Nanobody side chains at a helical site on Thermoproteus ribonuclease VapC

The site on ribonuclease VapC from Thermoproteus posed a problem of mixed chemistry. Its helices placed leucines and alanines beside arginines and a glutamate, so a binder had to cover nonpolar surface while leaving charged groups with water or a polar partner. All structures here were predicted, and the binding outcomes were computed from them, not measured.

Target sequence: MRLAVDTSVVLATLEGTTDALLEYAKRGWRLYITEYNLTEVMYVLCRRLGAEAARRAVERLLNSRTLRPYPAADLHGEAAMCKCRHAISLPDCYTIALARRLNTRALFMREKELEKALKRGELADIVQFV

Starting nanobody sequence: QVQLVESGGGLVQAGGSLRLSCTASGYNASVFPNAWYRQAPGKERELVAAISRDGSTNYADSVKGRFTISRDNTKNTVSLQMDSLKPEDTAVYYCNAVFNMGFLGLTVDFWGQGTQVTVSS

Numbering ran sequentially along each chain, without an antibody scheme. In the starting model, most contacts came from the binder's CDR3 loop, where F99, M101, F103, L104, L106, V108 and F110 lay against the target. Binder Y27 in CDR1 touched target R48, and framework residues Q1 and V2 formed main-chain hydrogen bonds with target R47 and R48. A script chose the substitutions, and each candidate was built on and compared with the working design, meaning the best one up to that point.

According to the prediction, F99L made the binder much worse at holding the target. The CDR3 phenylalanine had rested on target E15 and L49, and with leucine there the binder could not be placed reliably. The larger ring may have helped seat the loop in this starting sequence.

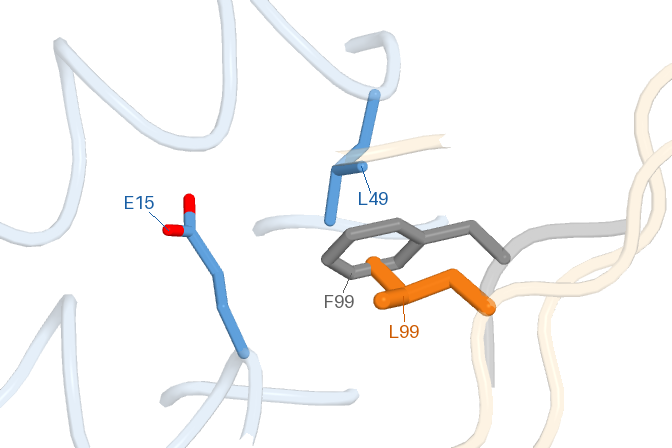
Binder F99L near target E15 and L49, with the old side chain gray, the new one orange and target residues blue. Only one of the repeated predictions is pictured each time, with dashes for its possible hydrogen bonds; the discussion ignores those that don't recur across predictions.

F103L was expected to lower affinity sharply. This CDR3 ring had lain among target L14, L22 and L61, and the variant gave no dependable model of the complex. Leucine kept the nonpolar character, which suggested that the patch also called for the reach or flat face of phenylalanine.

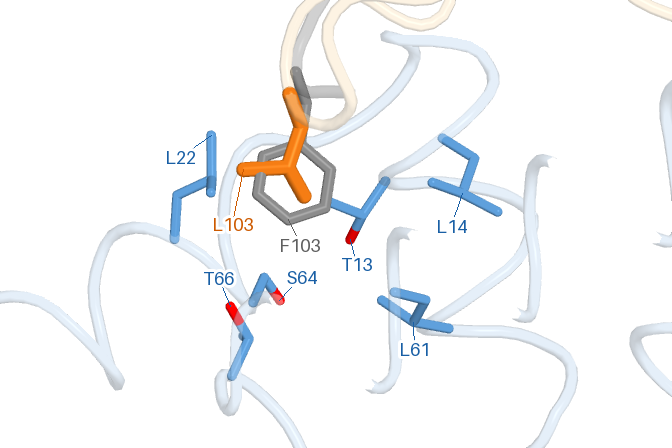
Binder F103L with target residues including L14, L22 and L61.

What Y27A did to predicted binding was essentially nothing, and it was not kept. Alanine gave up the tyrosine's contact with target R48, while binder F103 picked up target T66. Either the tyrosine contributed little at this stage or the new contact offset its loss.

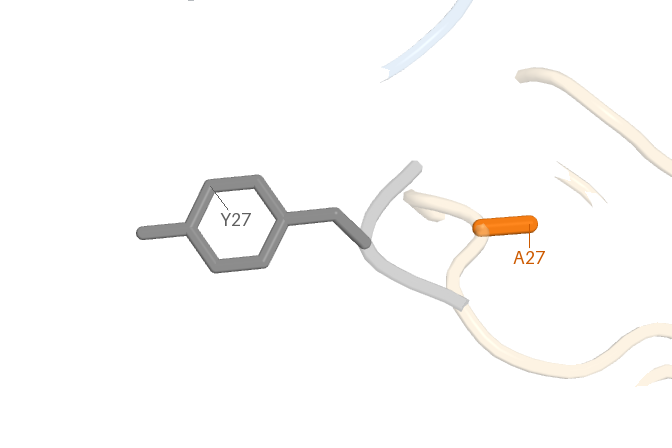
Binder Y27A, with the old binder laid onto the new pose and no target residue close enough to draw.

Following F99W+L106W, the binder was predicted to bind far less tightly. Binder F99 had touched target E15 and L49, and L106 had lain across target R56, A57 and R60. With two tryptophans in CDR3, no convincing arrangement emerged. Crowding was a plausible cause, though neither substitution could be singled out.

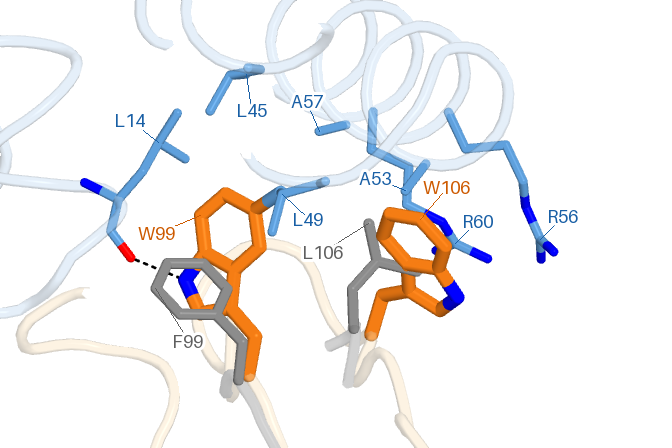
Binder F99W+L106W with target residues including L49, R56, A57 and R60.

The model indicated that F99V+L104W greatly weakened the interface. Binder L104 had fitted against target L14, A57, R60 and L61, with its backbone hydrogen-bonded to R60. The pair added bulk there while removing the ring at position 99, and either change could have explained why the binder's placement became uncertain.

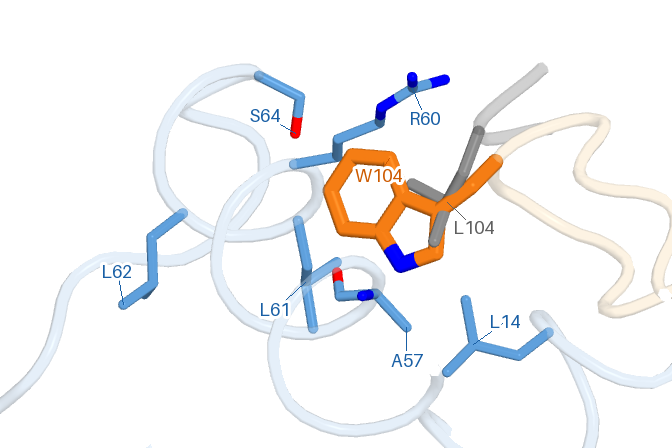
Binder L104W, laid onto the earlier design's pose, near target L14, A57, R60 and L61.

For L106P, computed affinity was far lower than for the working design. The leucine had covered target R56, A57 and R60, whereas the proline variant had no trustworthy bound structure. Proline offers less reach and restricts the backbone, so it may also have disturbed the hydrogen bonds from neighboring binder L104 and G105 to target R60.

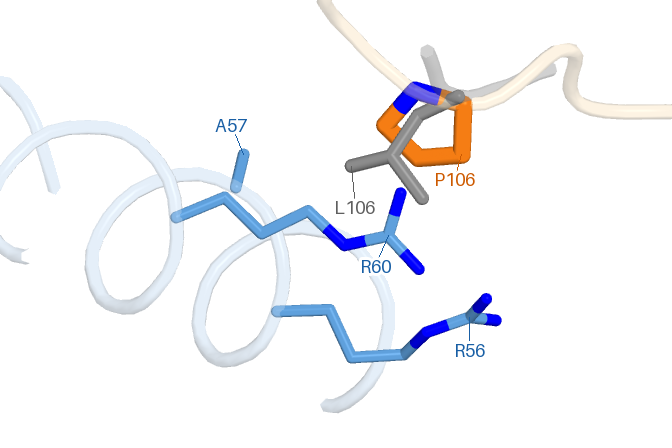
Binder L106P, laid onto the earlier design's pose, beside target R56, A57 and R60.

The prediction was that N28T+F99P left the binder much less able to hold the target. Binder N28 in CDR1 had made no lasting contact, while F99 had met target E15 and L49. The variant could not be positioned with confidence. A proline distorting CDR3 seemed the likelier cause, but the two substitutions were not tested separately.

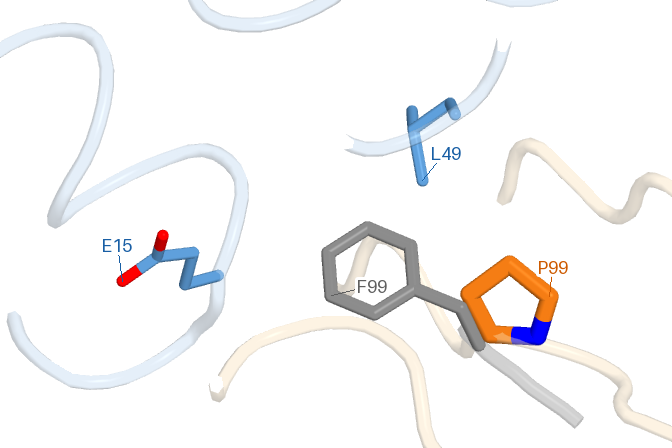
Binder F99P beside target E15 and L49.

F103G was expected to cause a large drop in affinity. Glycine removed the side chain that had spanned target L14, L22 and L61, and no reliable complex remained. Extra loop flexibility may have contributed, but the similar result with leucine pointed to the missing ring as the shared cause.

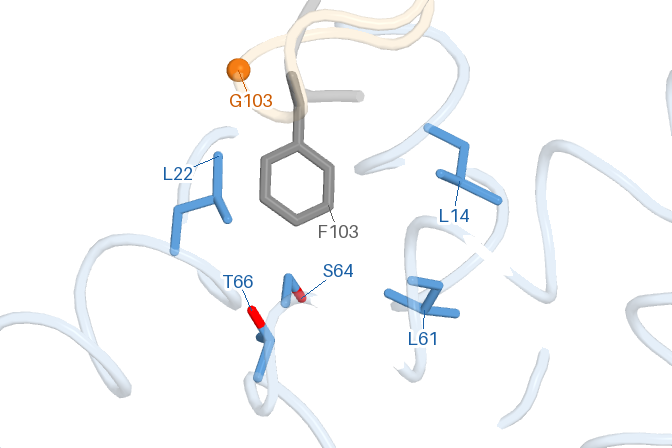
Binder F103G with target L14, L22, L61, S64 and T66.

The modelled effect of L106N+F110G was to reduce binding severely. Binder L106 had leaned on target R56, A57 and R60, and F110 on target L49; the variant's contacts could not be assigned. Making one position polar and emptying the other probably cost nonpolar coverage, since even arginine offers a hydrocarbon stem for a leucine to lie against.

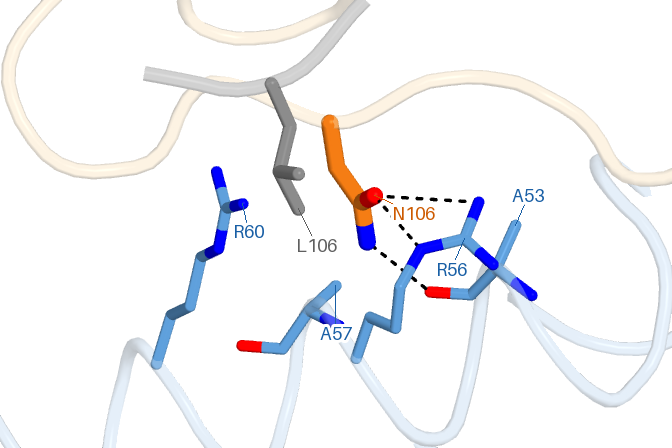
Binder L106N with target A53, R56, A57 and R60.

With P33S, the binder was predicted to bind more tightly, and this candidate became the working design. Neither proline nor serine at this CDR1 position touched the target consistently, although binder F103 gained a contact with target T66. Serine may have let the loops settle differently. The contacts alone did not explain the gain, because T66 had also been reached in Y27A without benefit.

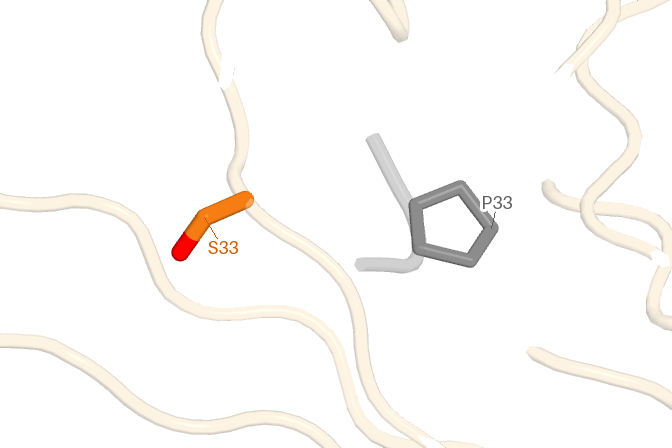
Binder P33S, with the old binder laid onto the new pose and no target residue near enough to show.

In the model, F99L+L104V strengthened the interface, and both substitutions were carried forward with P33S. Binder L99 kept target L49 but let go of E15. V104 lost target A57 while retaining L14, R60, L61 and the backbone hydrogen bond to R60. Elsewhere, binder Y27 reached target L49 and binder F103 reached target T13, suggesting that the smaller side chains allowed a different fit. F99L alone had been very damaging in the starting design, so its effect apparently depended on S33, V104 or both.

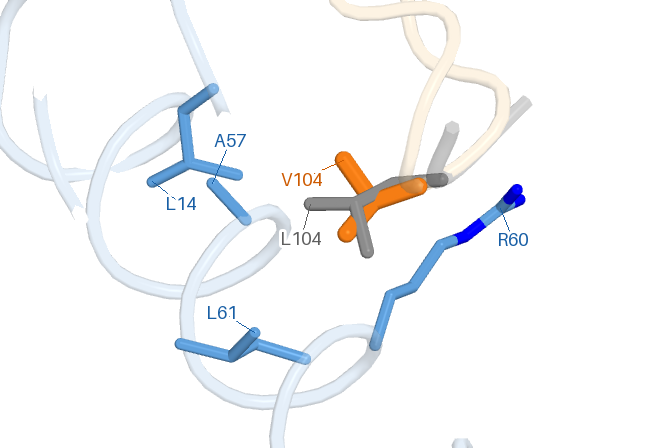
Binder L104V with target L14, A57, R60 and L61.

The R53L candidate had lower predicted affinity than the working design. By this stage binder R53, in CDR2, was donating a hydrogen bond to the backbone of target E15. Leucine, shorter and without a side-chain donor, made no persistent contact, so the loss of that bond was the probable cost.

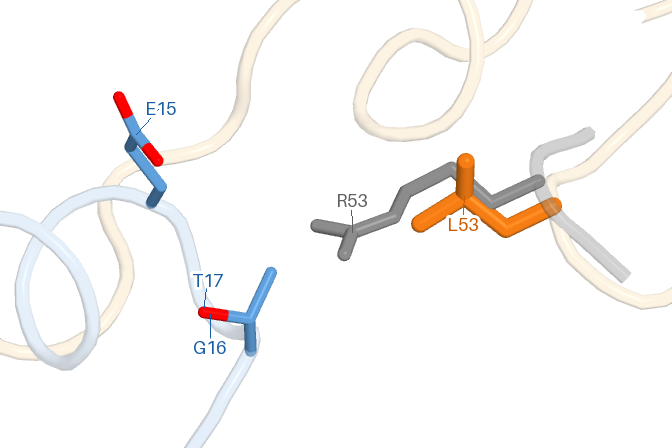
Binder R53L near target E15, G16 and T17.

According to the calculation, G26A made the binder better at holding the target, and it joined the working design. The CDR1 glycine had only grazed target R48, alanine made no regular contact, and binder Y27 lost its contact with target L49. These changes did not account for the improvement. One possibility was that alanine steadied the loop by narrowing its backbone options.

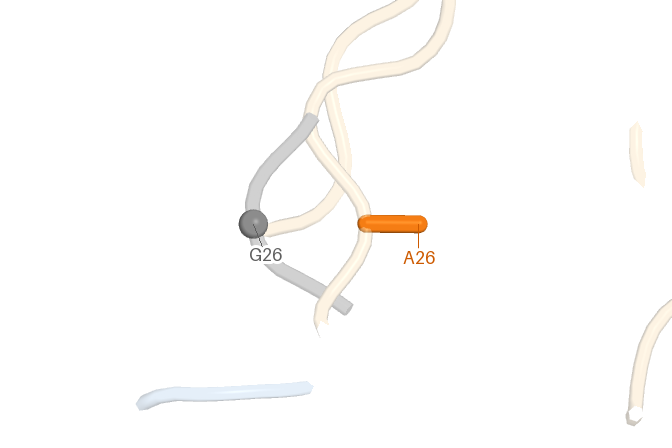
Binder G26A, with no target residue close enough to draw.

Y27W was expected to leave affinity about the same, and tyrosine stayed. Binder Y27 now formed a hydrogen bond to target E15 and lay against E15 and R48. Tryptophan kept the bond and rested on R48 and L49, while binder L99 gained target E15 and binder F103 lost target L21. Both side chains combine an aromatic surface with a hydrogen-bond donor, which probably made them interchangeable here.

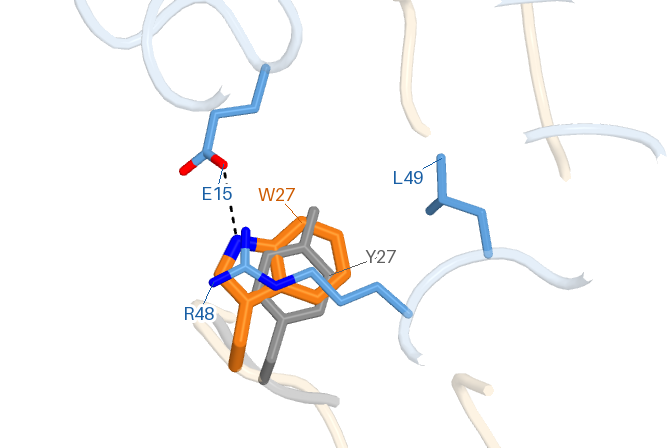
Binder Y27W with target E15, R48 and L49.

What Y27R did to computed binding was reduce it. Arginine replaced the tyrosine's packing and its bond to target E15 with a backbone hydrogen bond to target R48. Binder V2 gained packing against R48, and binder F103 slipped off target L21. A positive charge might have paired with E15, but no such pair appeared, perhaps because the nearby R48 was also positive.

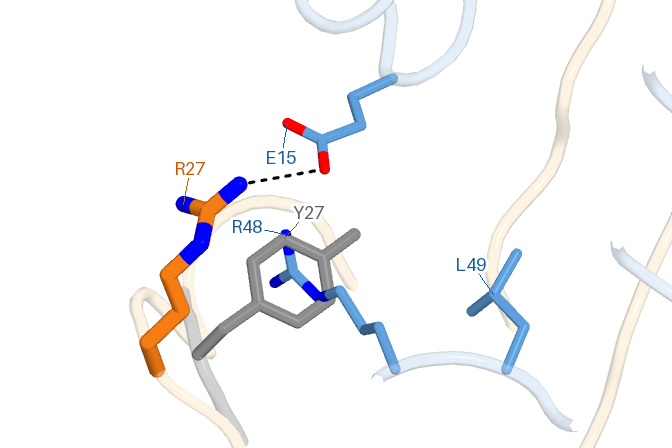
Binder Y27R with target E15, R48 and L49.

After Y27N, the binder was expected to bind less tightly. Asparagine only brushed target R48 and, though polar, seemed too short to bond with E15. Binder N28 gained a backbone hydrogen bond to target R48 and binder L99 touched E15, but F103 again lost target L21. Since Y27W had shed L21 without penalty, the missing ring and E15 bond were the better explanation.

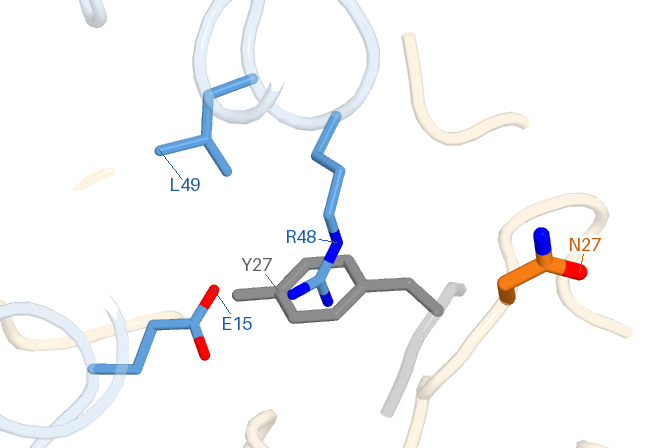
Binder Y27N with target E15, R48 and L49.

Modelling showed Y27R+F103V weakening the interface drastically. Binder Y27 had engaged target E15 and R48, and F103 had by then spread over target T13, L21, L22, L61 and T66. The variant yielded no credible bound arrangement. Y27R alone had been less harmful, so the further loss was attributable to F103V, presumably because valine could not span that patch.

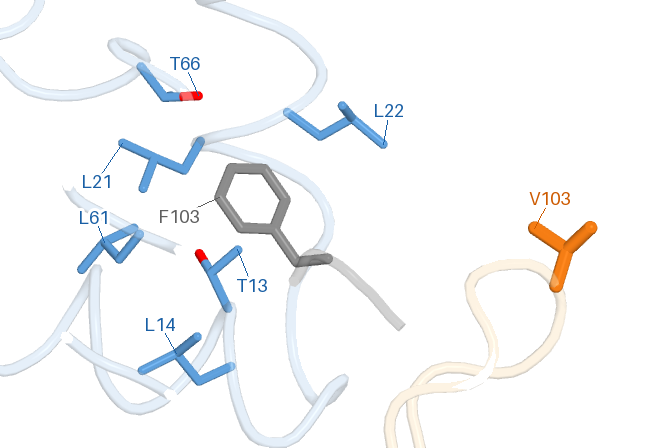
Binder F103V, laid onto the earlier design's pose, near target T13, L21, L22, L61 and T66.

The best design overall was G26A+P33S+F99L+L104V. It was predicted to bind far better than the starting nanobody, and its interface was modelled with confidence.

Final sequence: QVQLVESGGGLVQAGGSLRLSCTASAYNASVFSNAWYRQAPGKERELVAAISRDGSTNYADSVKGRFTISRDNTKNTVSLQMDSLKPEDTAVYYCNAVLNMGFVGLTVDFWGQGTQVTVSS

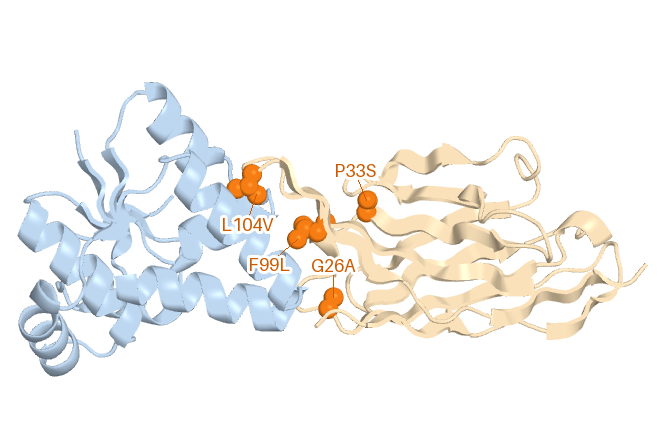
The whole final complex, with the target pale blue, the binder pale orange and side chains that differ from the start as orange spheres.

The predictions favored a nonpolar CDR3 anchored by phenylalanine at binder position 103, against target T13, L21, L22, L61 and T66. They also favored leucine at 106 along target R56, A57 and R60, and the compact pair L99 and V104 once S33 was present. Binder M101, V108 and F110 completed the nonpolar face, and the backbone at positions 1, 2, 104 and 105 bonded to target arginines, although these contributions were not tested individually.

At the polar edge, the models preferred an aromatic hydrogen-bond donor, tyrosine or tryptophan, at binder position 27 once it engaged target E15, and arginine at 53 to meet the backbone of target E15 and G16. Alanine at 26 and serine at 33 helped without steady contacts of their own. The changes to avoid, by these predictions, were smaller side chains at 103, proline at 106, leucine at 53, and arginine or asparagine at 27, along with the paired substitutions that put tryptophan or proline into CDR3 or stripped away its nonpolar side chains.